# Side-chain replacements in a minibinder against a UspA domain protein

The target is a UspA domain protein: MGRIVVGVDGSDQSIKALRWAVRQAELTGDTVEAVNSWEYPATSWASMMPGLPEDFDPQAVATVALNEALEEALGAEGAARVEKVVVIGNAALTLVERSKGAELLVVGARGYSGFKATLLGSVSLHVTQHATCPVTVVHE

The starting minibinder is: EEKILEAILYEVRIIKKVIKKDKIYYSLLVINENGNTVLIPFKENEELNKVLPQLKKGDEILVTFLEKDGERSIRIEIVKKR

Modelled complex:
């Protein structure tokens, strides 16, 4: 029983990648691990913003976002079968790290596409060059 | 007086409102052009209160990071509706 890792950022392409990964796992008897990473803005915004509540919990916000993406892609029952990983960090580097010991890494061709129509996103480009397991890039 | 630190295009993923007694905060989760998810915490203000109700998942927004007298804030403009 192997582990299939899929990058999920909530974009339409990541939803398609997630559905593909689950279908693949059903065929192979593997588990699915959905990974979402997040960062503060590059300007160290959070550390410079006085007055945030002490119980401010960005992990919880990111977890809600991942759960919403999983339910959109798979429905509640399907989403419950997927292992969820929410971590602080760069998306491409996180996925490369998670690819260690994985059977397969699955990503959408672009994580987000509103800015350019046709090119591979920087995440998919980076993981295809650096992952330590096979990588599947899911297109339209 | 008011200094623009940077202005960045994002796509909206989720907005979470957090109410603490006398103060309202938001966590704005967005995706940048490189596919990275960014979490932007901020306090509400009158200007933001006009745009925040209009934001939906998938909208393209310009977030301007500002500094005035050592205090940081943001401005949000909708660039493109999904």
């Amino acid at each position: 029983m192997g582990r299939i890792v899929v990058g999920v950022d909530g974009s339409d392409q990541s939803i398609k990648a997630l559905r593909w990964a689950v279908r693949q796992a059903e065929l192979t008897g593997d588990t699915v691990e959905a990974v979402n990473s997040w960062e503060y803005p590059a300007t160290s915004w959070a550390s410079m913003m006085p007055g945030l509540p002490e119980d401010f919990d960005p992990q919880a916000v990111a977890t809600v976002a991942l759960n919403e993406a999983l339910e959109e892609a798979l429905g509640a029952e399907g989403a419950a079968r997927v292992e969820k990983v929410v971590v602080i960090g760069n998306a491409a580097l996180t996925l490369v790290e998670r690819s260690k010991g994985a059977e397969l890494l699955v990503v959408g061709a672009r994580g987000y596409s509103g800015f350019k129509a046709t090119l591979l996103g920087s995440v998919s480009l980076h993981v295809t060059q650096h992952a330590t397991c096979p990588v599947t890039v899911v297109h339209e | 007086e008011e200094k623009i630190l940077e202005a960045i295009l994002y796509e909206v993923r989720i907005i979470k409102k957090v109410i603490k007694k006398d103060k309202i905060y938001y966590s704005l989760l967005v995706i940048n052009e490189n596919g990275n998810t960014v979490l932007i915490p901020f306090k509400e203000n009158e200007e933001l209160n006009k745009v925040l109700p209009q934001l939906k998942k998938g909208d393209e927004i310009l977030v301007t990071f500002l500094e005035k007298d050592g205090e940081r804030s943001i401005r949000i403009e909708i660039v493109k509706k999904r």

Every structure and every effect on binding described here is a computer prediction, not a measurement.

1. What does Lys57Tyr/Glu60Gln do, when binder Lys57 forms a salt bridge from a loop to target Glu72 and binder Glu60 only grazes target Gly114 and Phe115? The predicted effect is negative, so the starting sequence remains the working design. The new tyrosine rests on target Ser11 and hydrogen-bonds to the Asp12 backbone. That may not repay the loss of the charge pair and of hydrogen bonds from binder Arg13 and Tyr25.

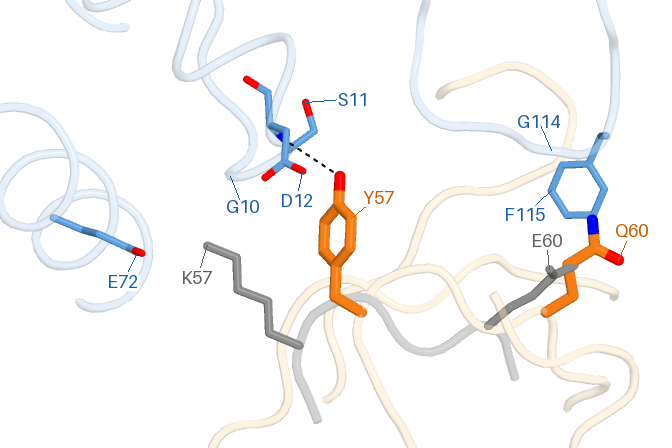
Lys57Tyr/Glu60Gln is shown with old side chains in gray, new ones in orange, and target residues including Ser11, Asp12, Glu72 and Phe115 in blue. These views use one predicted model apiece and draw its polar contacts as dashes; a bond that most other predictions lack is treated as absent in the text.

2. Binder Phe65 and Ile74 both lean on target Trp45, and Phe65 also meets target Pro41, so how does Phe65Tyr/Ile74Ala fare? It has a negative predicted effect and is dropped. The binder shifts, with its tyrosine against target Ser44 and its alanine scarcely reaching Met48. Less nonpolar cover for the tryptophan is a likely cause, though neither replacement is tested alone.

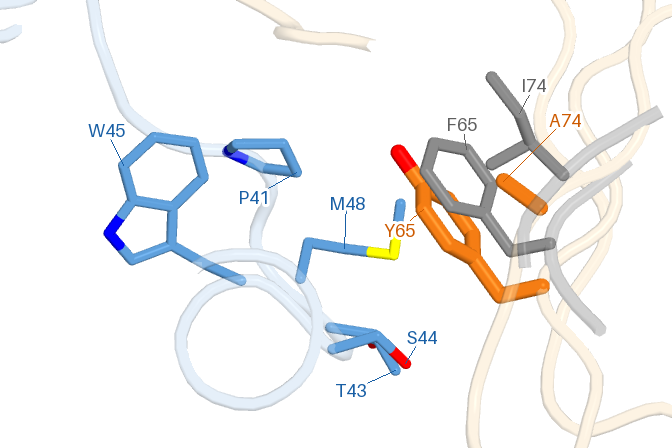
Phe65Tyr/Ile74Ala is shown with target Pro41, Ser44, Trp45 and Met48.

3. What follows from Glu33Ile/Pro41Tyr, given that binder Glu33 touches target Phe115 and binder Pro41 nestles among target Tyr40, Trp45, Leu52 and Phe56? The predicted effect is strongly negative. The isoleucine still meets Phe115, but the tyrosine lies against target Leu52, Pro53 and Phe56, giving up Tyr40, Trp45 and a backbone hydrogen bond to the latter. Compact proline probably fits this aromatic cluster better than a long, bulky side chain.

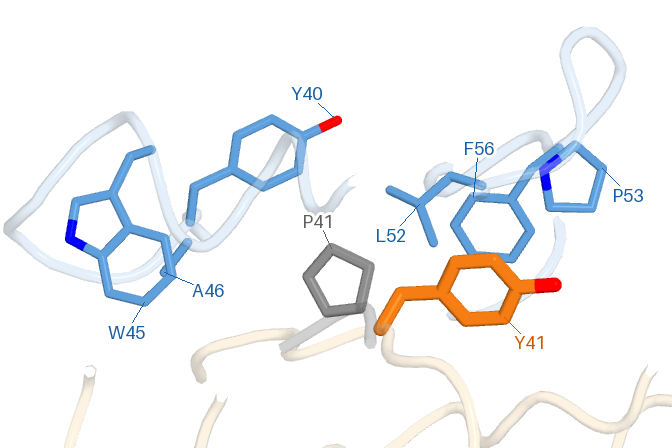
Pro41Tyr is shown among target Tyr40, Trp45, Leu52, Pro53 and Phe56.

4. How does Glu33Tyr/Lys57Asn do, changing the binder loop residues that touch target Phe115 and pair with target Glu72? Here the predicted effect is negative. The tyrosine only brushes target Tyr112, and the asparagine target Gly10. Both replacements tried at binder position 57 remove the salt bridge, which suggests that it is useful, although each comes with another change.

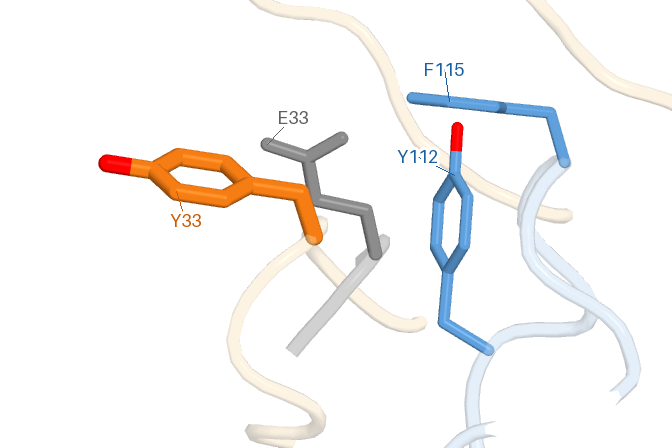
Glu33Tyr appears beside target Tyr112 and Phe115.

5. Binder Ile14 touches Ala65 on a target helix, and binder Leu29 just reaches Ala62 and Ala65, so what comes of Ile14Phe/Leu29Ile? The predicted effect is positive, and this becomes the working design. Phe14 spreads across target Val61, Val64, Ala65 and Glu68, while Ile29 settles against Val61 and Ala62. Fuller burial of the helix's nonpolar face plausibly explains the pair's gain. Elsewhere, binder Glu11 gains hydrogen bonds to target Ser113, and binder Arg13 loses one to target Asn36.

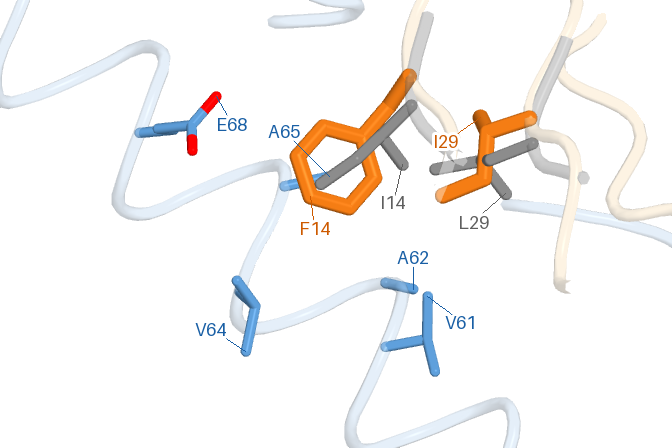
Ile14Phe/Leu29Ile is shown with target Val61, Ala62, Val64, Ala65 and Glu68.

6. What happens with Lys16Gln/Glu60Ile, where binder Lys16 lies against target Val61 and binder Glu60 now hydrogen-bonds to target Tyr112? The predicted effect is about neutral, and the pair is not kept. The glutamine retains Val61, and the isoleucine makes nonpolar contact with target Tyr112 and Gly114, perhaps an even trade for the hydrogen bond.

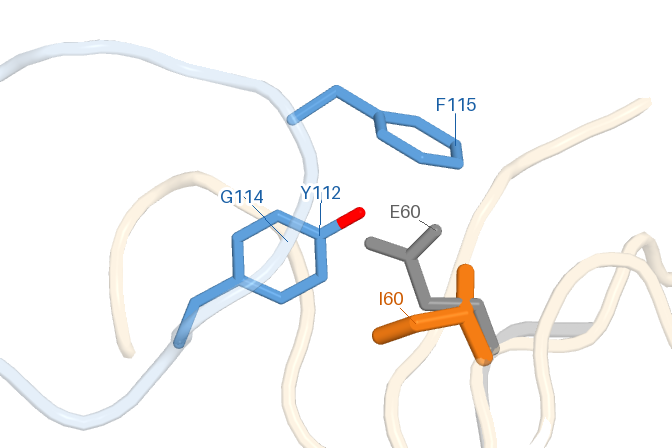
Glu60Ile is shown with target Tyr112, Gly114 and Phe115.

7. And Glu6Gly/Glu60Ile, where binder Glu6 touches and hydrogen-bonds to target Thr43, and binder Glu60 bonds to target Tyr112? This pairing has a negative predicted effect. The isoleucine sits as before, while the glycine makes no lasting contact. Comparison with trial 6 points tentatively to the glycine, which gives up Thr43 and generally favors strand structure poorly.

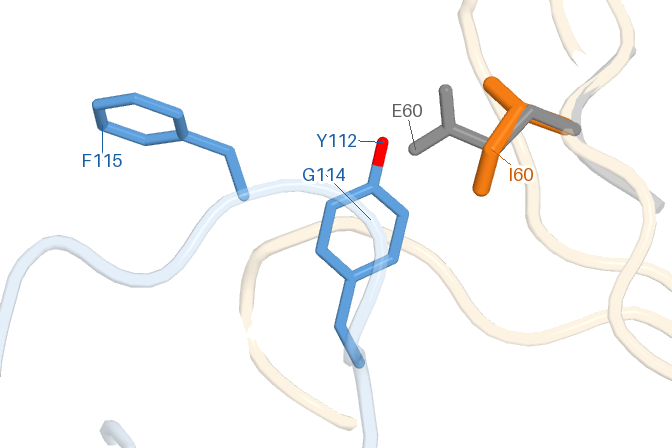
Glu60Ile in this pairing appears near target Tyr112, Gly114 and Phe115.

8. Binder Glu11 engages target Tyr112 and Ser113, while binder Leu39 touches target Trp38 and Pro58 and pairs backbones with target Glu39, so what does Glu11Gln/Leu39Phe bring? A strongly negative predicted effect. The binder cannot be placed reliably, so there are no new contacts to explain it. Phenylalanine might crowd the paired strands, or glutamine might weaken the bonds to Ser113.

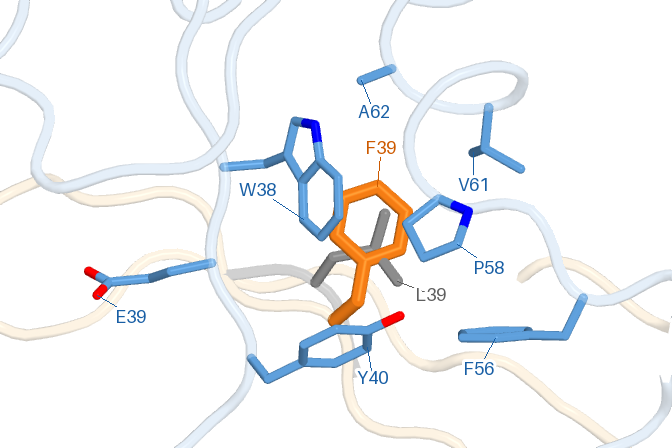
Leu39Phe is shown with target Trp38, Glu39, Phe56, Pro58 and Val61.

9. What about Lys16Gln/Val18Lys, on the binder's first strand, where the old residues contact target Val61 and Phe56 respectively? The predicted effect is positive, and both replacements join the working design. Gln16 stays on Val61, which binder Leu39 also regains, while Lys18 has no persistent partner. The contacts do not readily explain the gain, and neither replacement can take sole credit.

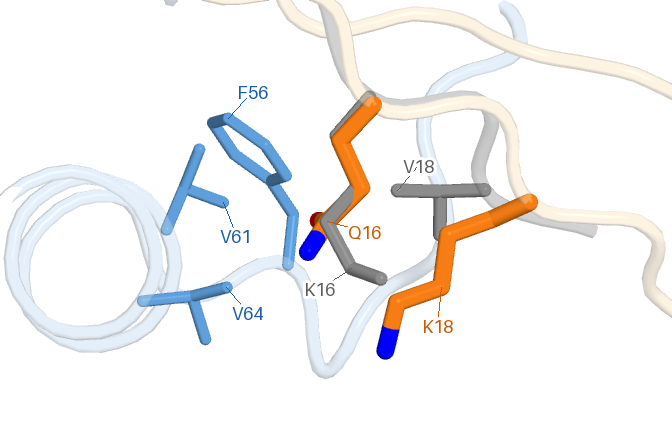
Lys16Gln/Val18Lys is shown with target Phe56, Val61 and Val64.

10. How does the design respond to Glu1His/Asn34Asp, when binder Glu1 has no stable contact and binder Asn34 skims target Ser122 and Val123? The predicted effect is essentially nil, and the working design stays as it is. The new residues are as loosely engaged as the old, which probably explains the tolerance, although binder Asn36 loses its bond to the target Ala91 backbone.

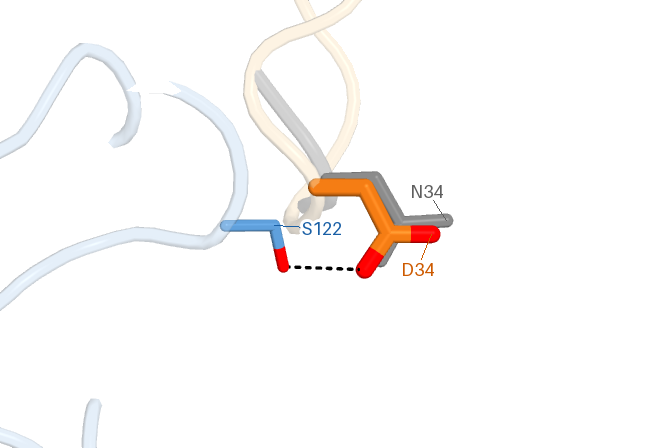
Asn34Asp appears beside target Ser122.

11. What results from Glu11Trp/Tyr25Glu, given that binder Glu11 hydrogen-bonds to the side chain and backbone of target Ser113 and binder Tyr25 rests on target Pro53? The predicted effect is large and negative. In a shifted complex, the tryptophan touches target Tyr112 and Ser113 without those bonds, and the new glutamate sits near target Asp55. Lost hydrogen bonds and repulsion between acids may both contribute.

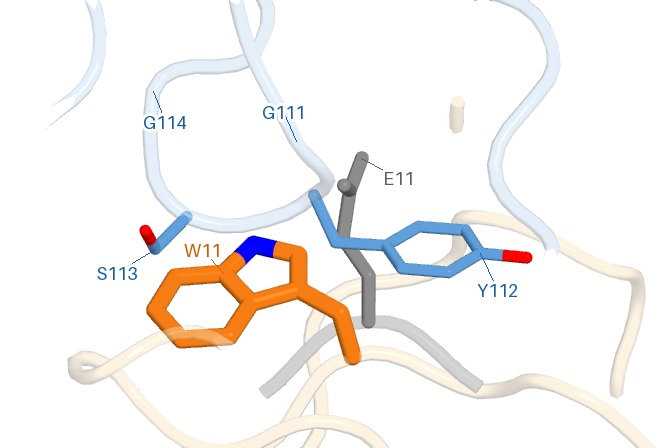
Glu11Trp is shown with target Gly111, Tyr112, Ser113 and Gly114.

12. Binder Phe14 covers the target helix from Val61 to Glu68, and binder Arg72 touches target Met48, so how does Phe14Gly/Arg72Tyr turn out? Its predicted effect is strongly negative. The tyrosine reaches target Met48, Met49 and Pro50 and bonds to the Met48 backbone, but the glycine holds nothing. Removing the ring from the helix probably outweighs the added contacts.

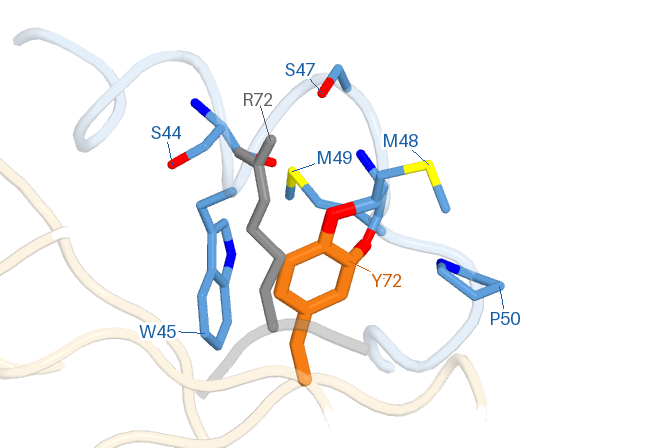
Arg72Tyr is shown with target Trp45, Met48, Met49 and Pro50.

13. What does Phe65Arg/Arg72Glu do, with binder Phe65 against target Pro41 and Trp45 and binder Arg72 against target Met48? The predicted effect is roughly neutral, and the pair is not adopted. The new arginine and glutamate make only glancing contact with target Thr43 and Ser47 respectively. Phe65 thus seems dispensable here, so the setback in trial 2 may owe more to Ile74Ala or to tyrosine in particular.

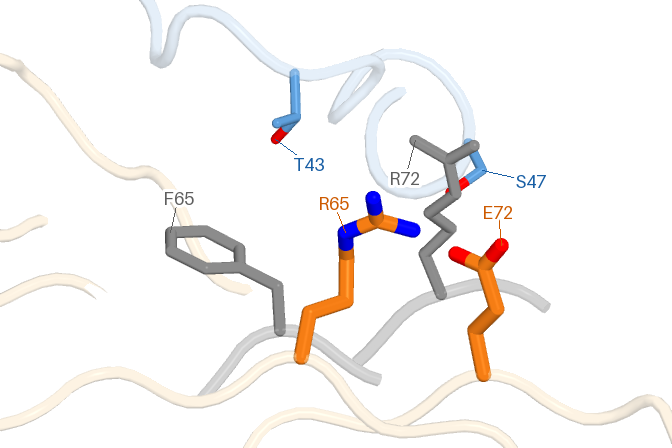
Phe65Arg/Arg72Glu is shown near target Thr43 and Ser47, with the old binder laid onto the new pose.

14. Binder Asn36 hydrogen-bonds to target Asn90 and the Ala91 backbone, and binder Ile40 meets target Pro41, so what follows from Asn36Ser/Ile40Arg? The predicted effect comes out negative. The binder moves, its serine pairing backbones with target Glu39, and its arginine touching target Phe56 and forming a salt bridge with Asp55. These gains apparently fall short of what is lost, which also includes binder Thr37's contact with target Trp38.

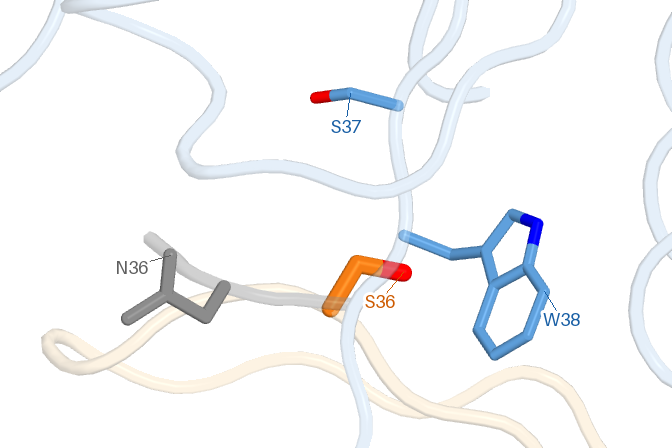
Asn36Ser is shown near target Ser37 and Trp38, with the old binder laid onto the new pose.

15. How does Phe14Asp/Arg82Phe fare, when binder Phe14 lies along the target helix and binder Arg82 forms a salt bridge with target Asp12? It has a negative predicted effect. The aspartate sits near target Glu68, and the new phenylalanine touches target Ser113. Lost nonpolar contact, like-charge repulsion and the missing salt bridge are all plausible costs.

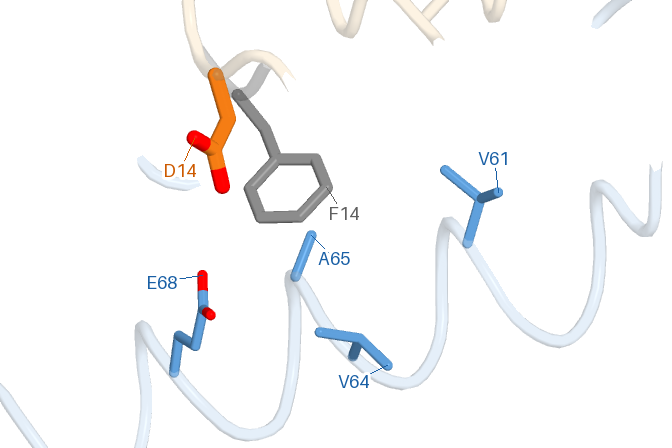
Phe14Asp is shown with target Val61, Val64, Ala65 and Glu68.

16. What comes of Ser27Arg/Pro41Gln, where binder Ser27 touches target Val61 and binder Pro41 sits among target Tyr40, Trp45, Leu52 and Phe56? The predicted effect is sharply negative. The arginine reaches Phe56 as well as Val61, while the glutamine keeps only Leu52 and Phe56. Position 41 loses Tyr40 and Trp45 just as in trial 3, suggesting a shared cause, though a charge against nonpolar residues may also hurt.

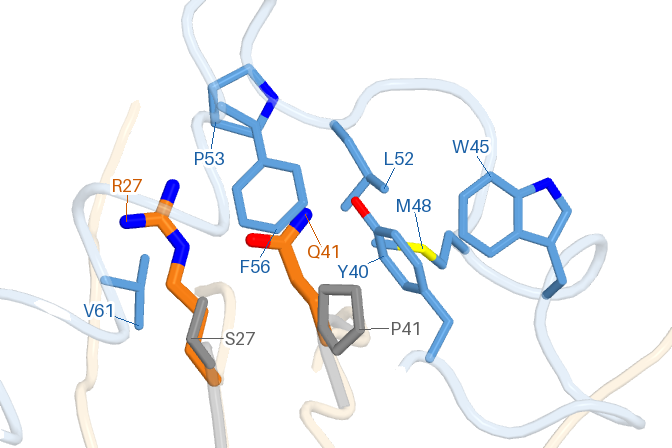
Ser27Arg/Pro41Gln is shown with target Tyr40, Trp45, Leu52, Phe56 and Val61.

17. Binder Phe14 spans target Val61, Val64, Ala65 and Glu68, and binder Ser27 also meets Val61, so what does Phe14Ser/Ser27Thr bring? The predicted effect is strongly negative, and the working design is unchanged. The threonine keeps Val61, but the new serine hardly reaches Ala65 and Glu68. As with glycine and aspartate, a small residue at position 14 probably leaves the helix poorly covered.

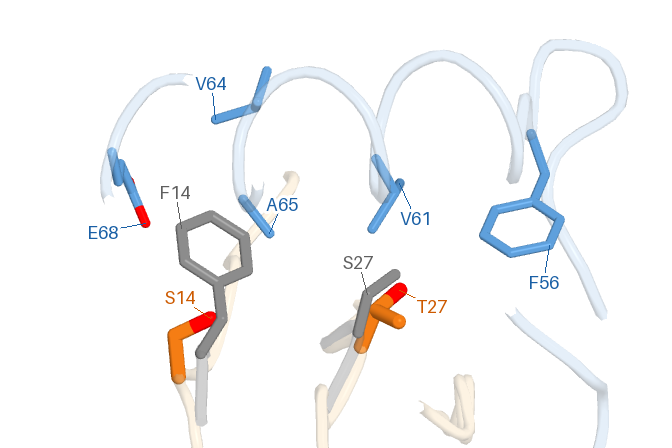
Phe14Ser/Ser27Thr is shown with target Phe56, Val61, Val64, Ala65 and Glu68.

The best design overall carries Ile14Phe/Lys16Gln/Val18Lys/Leu29Ile, from trials 5 and 9. It is predicted to be far better than the start, and its interface is modelled with confidence.

Its sequence is: EEKILEAILYEVRFIQKKIKKDKIYYSLIVINENGNTVLIPFKENEELNKVLPQLKKGDEILVTFLEKDGERSIRIEIVKKR

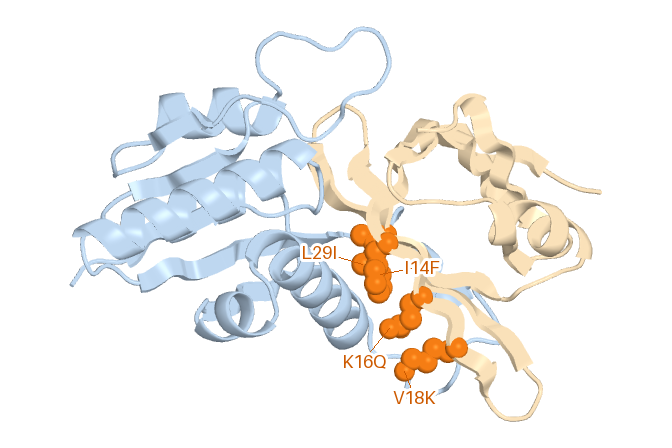
The whole final complex is shown with the target in pale blue, the binder in pale orange and side chains that differ from the start as orange spheres.

What, then, does this target want from a binder? The predictions favor a sheet whose Thr37 and Leu39 pair backbones with target Glu39, with well-fitted nonpolar side chains nearby. These include a large ring at binder position 14 and isoleucine at 29 against the target helix bearing Val61, leucine at 39 against target Trp38, and compact proline at 41 against target Tyr40 and Trp45. Glutamine at 16 and lysine at 18 are favored together, for unclear reasons.

Around that core, the predictions favor keeping matched polar groups: binder Glu11 with target Ser113, binder Asn36 with target Asn90, and binder Lys57 and Arg82 with target Glu72 and Asp12. Binder Arg13 bonds to target loop backbones and binder Lys20 pairs with target Asp55, though neither is tested. Binder positions 1, 34, 60, 65 and 72 accept at least some changes.

The predictions disfavor small residues at binder position 14, longer ones at 41, glycine in the first strand, and acids facing target Asp55 or Glu68. Because the replacements all come in pairs, each preference for a single position remains an inference.